Biochemist: The target is citrate-binding protein from Hevea brasiliensis: DPTDGFTEVPLTEDNFVIQKPYDKPLNDRYSYKNGIRRLWVYENDKPFKVGSPTRPRTEIRIKGHDYSSGVWQFEGQVHVPEGTSGVTVMQVFGAVNKATALQLRVYNGDLKSYKSNSVATDIYNKWLRVNVIHKVGKGEITVFINGQQKLVVNDDGPAEHYFKCGVYAAPDGSSNYMESRWKNIKLYKSDNK

The starting design is a 63-residue minibinder: MISTEELERKFRAFYRWARRRNPTLSAREYVEAYERFYGIELTDDELETVDTLAHDLVDDDAR

Where do they meet?

Structural biologist: The binder's acidic helix 3 runs past target Arg57, Arg105 and Lys115, while helix 1 meets the target's Pro53 loop. All structures and effects here are inferred from predictions, not measured. Each variant is compared with the parent sequence, the best design so far.

Biochemist: What comes of changing binder valine 31 to glutamine, threonine 49 to tyrosine and histidine 55 to phenylalanine?

Structural biologist: Val31 has no stable contact, Thr49 hydrogen-bonds to the target's Pro53 backbone, and His55 rests against target Tyr114. Computed binding goes down sharply. No reliable pose emerges, leaving the cause unclear.

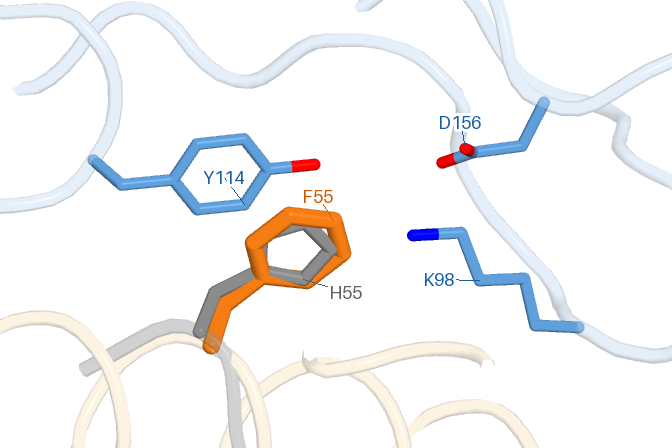
Histidine 55 (gray) to phenylalanine (orange), with target Lys98, Tyr114 and Asp156 in blue. These views use one predicted model apiece and draw its polar contacts as dashes; some don't hold up in repeat predictions, and the text doesn't count them.

Biochemist: And threonine 4 to valine?

Structural biologist: Thr4, in helix 1, touches target Pro53 and hydrogen-bonds to its backbone. The edit is predicted to boost binding greatly, giving a new parent sequence. Valine lies against target Pro53 and Thr54, suggesting that a compact nonpolar group is worth more here than the hydrogen bond.

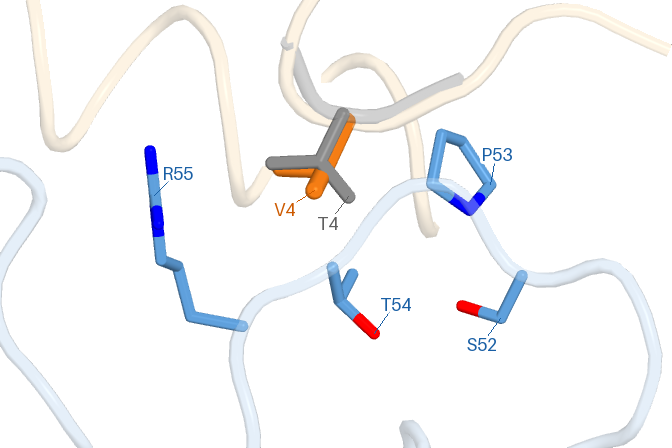
Threonine 4 to valine, with target Pro53 and Thr54.

Biochemist: Aspartate 59 to glutamate?

Structural biologist: Asp59, late in helix 3, bonds to the target backbone at Lys115 and Ser116. Computed binding holds about level, so the parent sequence stays. Glutamate keeps the Lys115 bond and reaches Ser116's side chain, apparently an even trade.

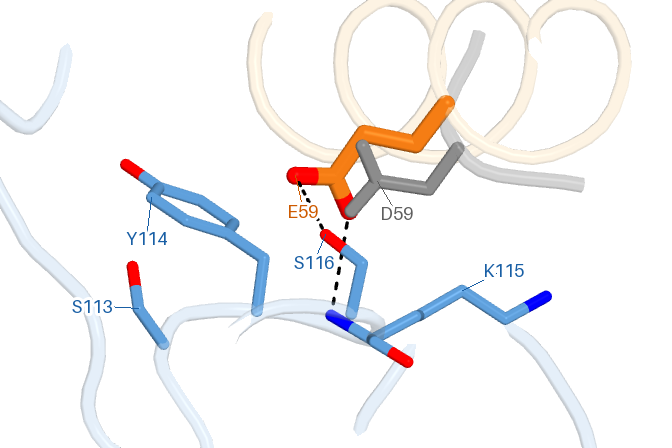
Aspartate 59 to glutamate, with target Lys115 and Ser116.

Biochemist: Leucine 47 to asparagine, threonine 49 to valine and histidine 55 to tyrosine?

Structural biologist: Leu47 touches target Asn97 and Ala99, while the others meet Pro53 and Tyr114. The predicted effect is strongly negative. Asn47 bonds to target Asn97, and Tyr55 to Lys98 and Asp156. Val49 lacks the hydroxyl that held the Pro53 backbone, which may contribute.

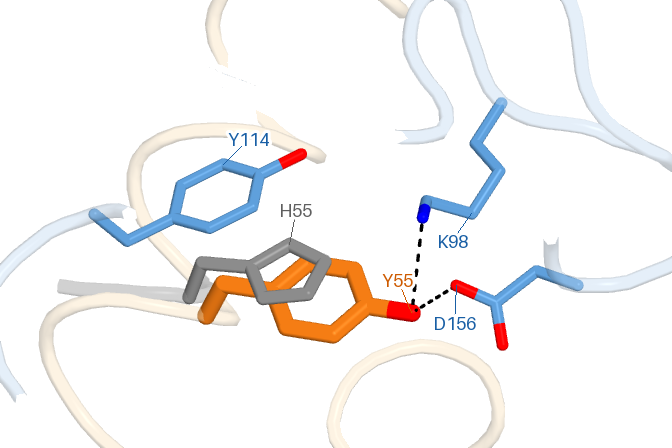
Histidine 55 to tyrosine, with target Lys98, Tyr114 and Asp156.

Biochemist: Serine 3 to isoleucine, valine 4 to tyrosine and arginine 12 to histidine?

Structural biologist: Ser3 grazes the target's Pro53 loop, where Val4 sits, and Arg12 brushes target Pro171 and Asp172. Computed binding goes down. Ile3 and Tyr4 cover more of the loop, while His12 loses touch. Tyrosine may be too bulky, though its effect isn't isolated.

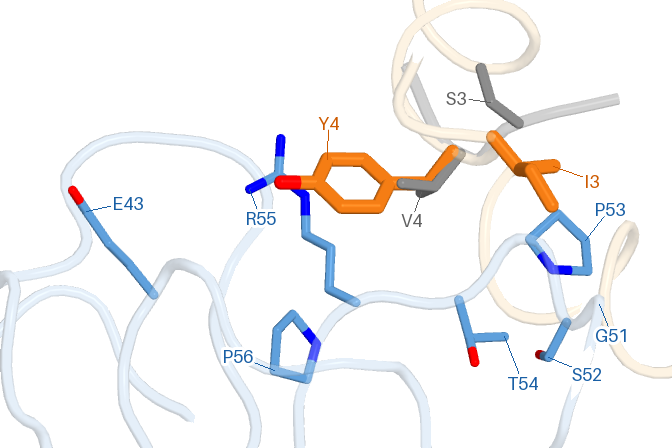
Valine 4 to tyrosine and serine 3 to isoleucine, with target Gly51 through Pro56.

Biochemist: What about histidine 55 to tyrosine alone?

Structural biologist: Replacing that ring against target Tyr114 is predicted to diminish binding. Tyrosine keeps the contact and bonds to target Asp156, but binder Asp59 loses its backbone bonds to the target. The larger ring may displace the helix end.

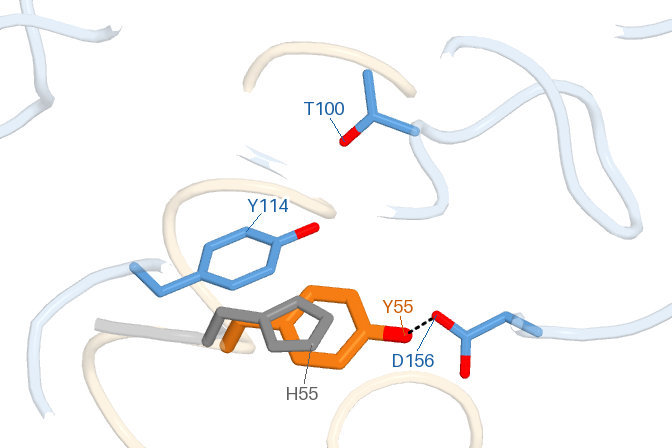
Histidine 55 to tyrosine, with target Thr100, Tyr114 and Asp156.

Biochemist: Leucine 47 to alanine, threonine 49 to glutamate and threonine 52 to aspartate?

Structural biologist: The first two meet target Asn97 and Pro53, while Thr52 bonds to Gln103 and touches Pro171. Computed binding goes down steeply. Asp52 keeps those partners, and Glu49 pairs with target Arg55. That salt bridge perhaps cannot repay the lost Pro53 bond and alanine's reduced packing.

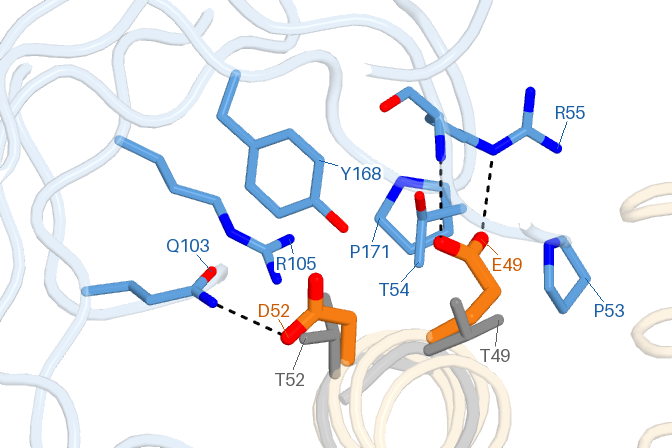
Threonine 49 to glutamate and threonine 52 to aspartate, with target Arg55, Gln103 and Pro171.

Biochemist: Threonine 52 to proline?

Structural biologist: Thr52 bonds to target Gln103 from the middle of helix 3. The predicted effect is negative. Proline still touches Gln103, but forfeits the hydrogen bond and may strain the helix.

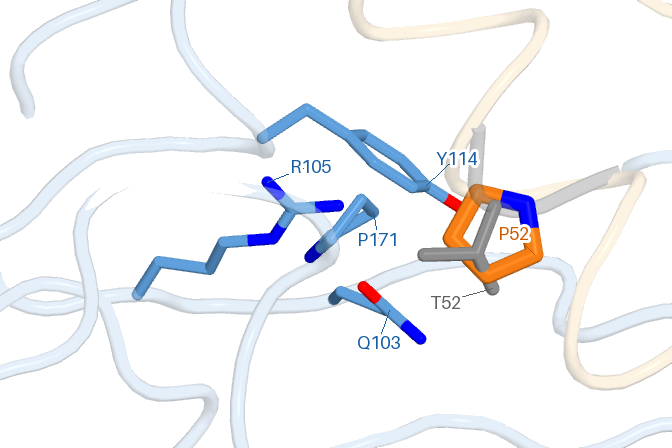
Threonine 52 to proline, with target Gln103 and Pro171.

Biochemist: Glutamate 35 to glutamine, aspartate 51 to asparagine and aspartate 59 to glutamate?

Structural biologist: Glu35 has no lasting partner, Asp51 touches target Ala99, and Asp59 holds Lys115 and Ser116. Computed binding goes up slightly, and all three edits enter the parent sequence. Asn51 adds a bond to the target's Asn97 backbone, and Gln35 grazes that residue. Since Glu59 alone changes little, these amides may supply the gain.

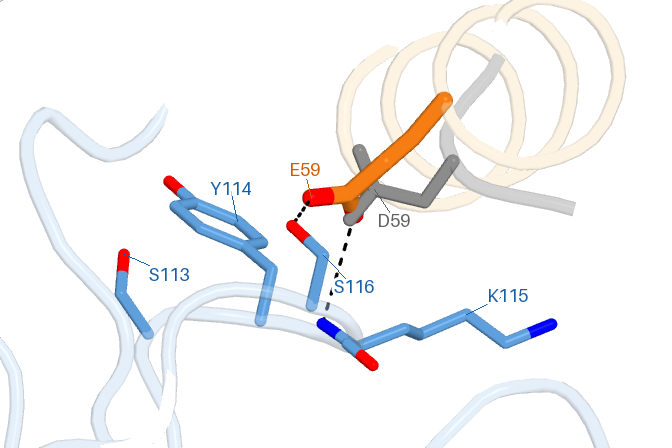
Aspartate 59 to glutamate, with target Ser113 through Ser116.

Biochemist: Valine 4 to leucine, glutamate 48 to glutamine and alanine 62 to arginine?

Structural biologist: Val4 sits on the target's Pro53 loop, and Ala62 is free. Glu48 pairs with target Arg57, bonds to Tyr168 and touches Phe93. These edits are predicted to diminish binding. Leu4 reaches target Arg55, Gln48 offers only hydrogen bonds, and Arg62 finds no partner. Added bulk or altered charge could be responsible.

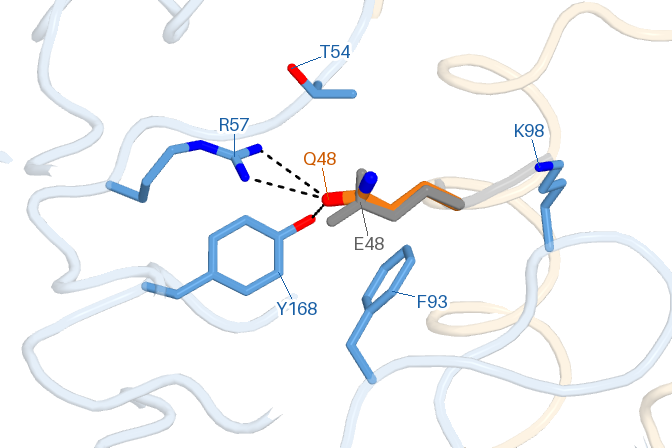
Glutamate 48 to glutamine, with target Arg57, Phe93 and Tyr168.

Biochemist: Glutamate 48 to glutamine with threonine 52 to aspartate and glutamate 59 to aspartate?

Structural biologist: Their target partners include Arg57, Gln103 and Ser116, respectively. Computed binding is essentially unchanged, and the edits are dropped. Gln48 bonds to Arg57, Asp59 holds the target backbone, and Asp52 adds a bond to target Tyr168. The new acid at 52 might offset the one lost at 48.

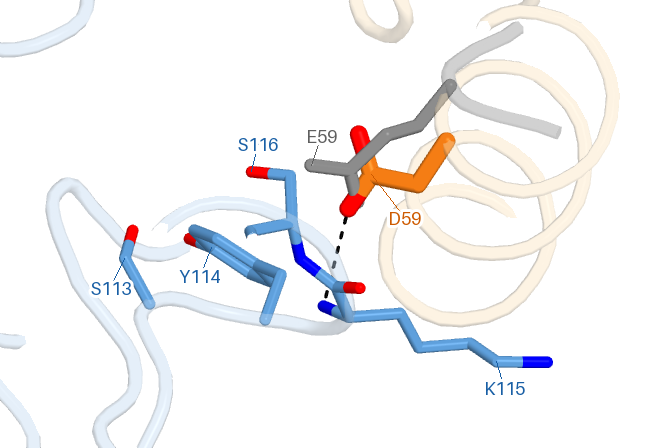
Glutamate 59 to aspartate, with target Lys115 and Ser116.

Biochemist: Methionine 1 to valine, threonine 52 to asparagine and arginine 63 to glutamine?

Structural biologist: These meet target Gly51, Gln103 and Lys115, respectively. The predicted effect is about neutral, so the parent sequence stands. Asn52 bonds to both Gln103 and target Arg105, perhaps balancing looser contacts at the binder's ends.

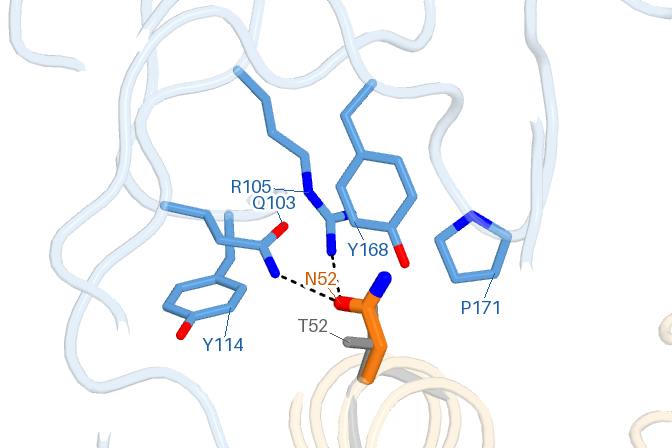
Threonine 52 to asparagine, with target Gln103 and Arg105.

Biochemist: Valine 4 to methionine, threonine 52 to asparagine and aspartate 56 to tyrosine?

Structural biologist: The first two meet target Pro53 and Gln103, and Asp56 forms a salt bridge with Arg105. Computed binding goes far down, with no dependable pose. Asn52 is tolerated in the previous variant, so suspicion falls on the lost bridge or the longer methionine.

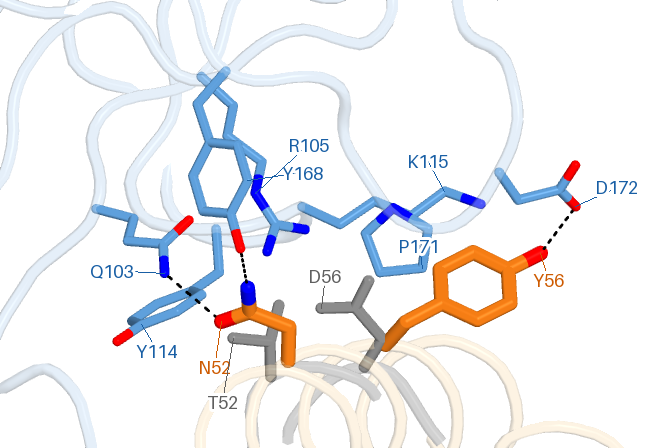
Aspartate 56 to tyrosine and threonine 52 to asparagine, with target Gln103, Arg105 and Lys115.

Biochemist: Serine 3 to threonine, phenylalanine 37 to histidine and tyrosine 38 to phenylalanine?

Structural biologist: Ser3 skims target Pro53, and the two helix 2 rings make no persistent target contact. The predicted effect is slightly positive, and this becomes the parent sequence. The contacts stay the same and don't explain the gain.

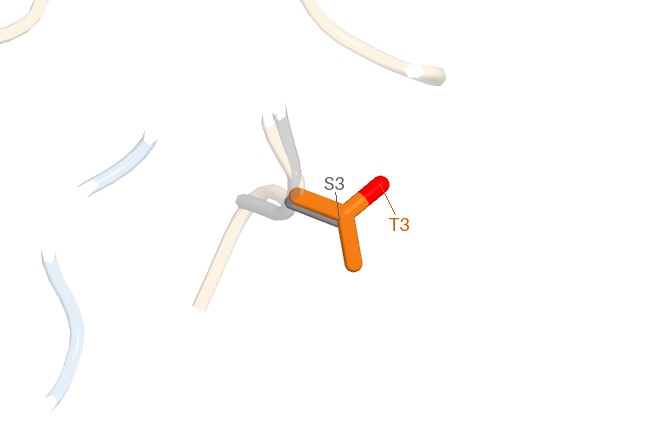
Serine 3 to threonine, with no target residue near enough to draw.

Biochemist: Glutamate 8 to tyrosine, asparagine 51 to isoleucine and aspartate 56 to isoleucine?

Structural biologist: The acids pair with target Arg55 and Arg105, and Asn51 bonds to Asn97. This variant is predicted to diminish binding severely. Its placement is uncertain, plausibly because these polar anchors vanish together.

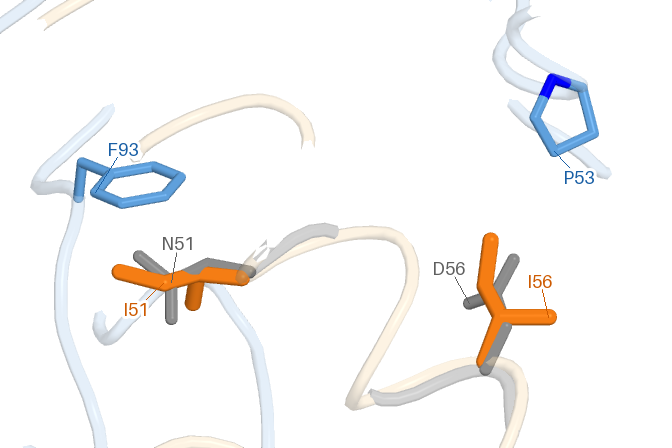
Aspartate 56 and asparagine 51 to isoleucine, with the old binder overlaid on the new pose and target Pro53 and Phe93 drawn.

Biochemist: Threonine 3 to isoleucine, glutamate 8 to phenylalanine and arginine 28 to tyrosine?

Structural biologist: Thr3 grazes target Pro53, while Glu8 and Arg28 form salt bridges with target Arg55 and Asp156. Computed binding goes down sharply. Ile3 lies against Pro53, Phe8 against Arg55, and Tyr28 against target Val96 and Asn97. Such packing probably cannot replace the charge pairs.

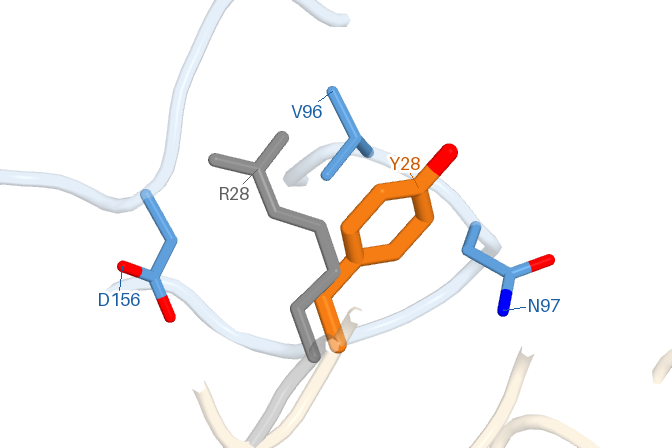
Arginine 28 to tyrosine, with target Val96, Asn97 and Asp156.

Biochemist: Glutamate 46 to leucine?

Structural biologist: Glu46, early in helix 3, leans on target Pro53. The predicted effect is strongly negative. Leucine keeps that contact, but target Asp172 loses its bridge to binder Arg12 and lies near binder Asp56 and Asp60. The binder may shift, bringing like charges together.

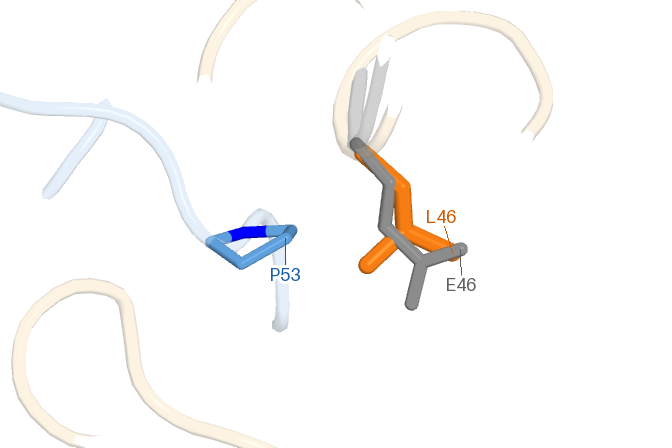
Glutamate 46 to leucine, with target Pro53.

Biochemist: Which design is best overall?

Structural biologist: The one carrying Thr3, Val4, Gln35, His37, Phe38, Asn51 and Glu59: MITVEELERKFRAFYRWARRRNPTLSAREYVEAYQRHFGIELTDDELETVNTLAHDLVEDDAR

Its computed binding is far above the starting design's, and its interface is confidently predicted.

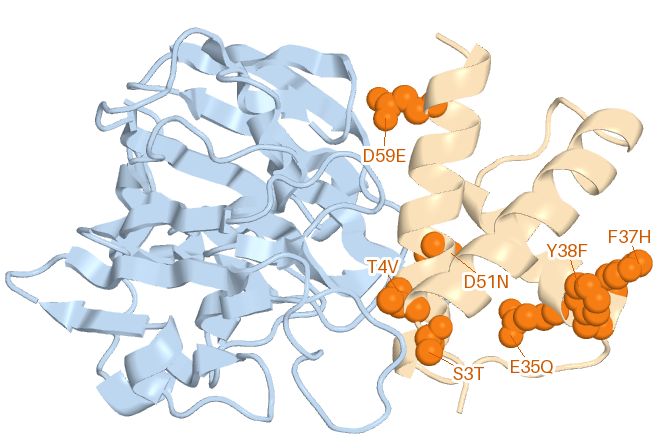
The final complex, with the target pale blue, the binder pale orange and edited side chains as orange spheres.

Biochemist: So what does this target want from a binder?

Structural biologist: The predictions favor a compact nonpolar residue at position 4 against target Pro53, the clearest gain. They favor keeping binder acids at 8, 45, 48, 56 and 60, facing target Arg55, Lys49, Arg57, Arg105 and Lys115, and arginines at 12 and 28, facing Asp172 and Asp156, though that rests on contacts and combined edits. Binder Thr49 and Asn51 suit the target backbone, position 52 suits a small hydrogen-bonding side chain, and 59 takes either acid. The predictions argue against leucine at 46, proline at 52, tyrosine at 55 and, more tentatively, trading salt bridges for hydrophobic bulk.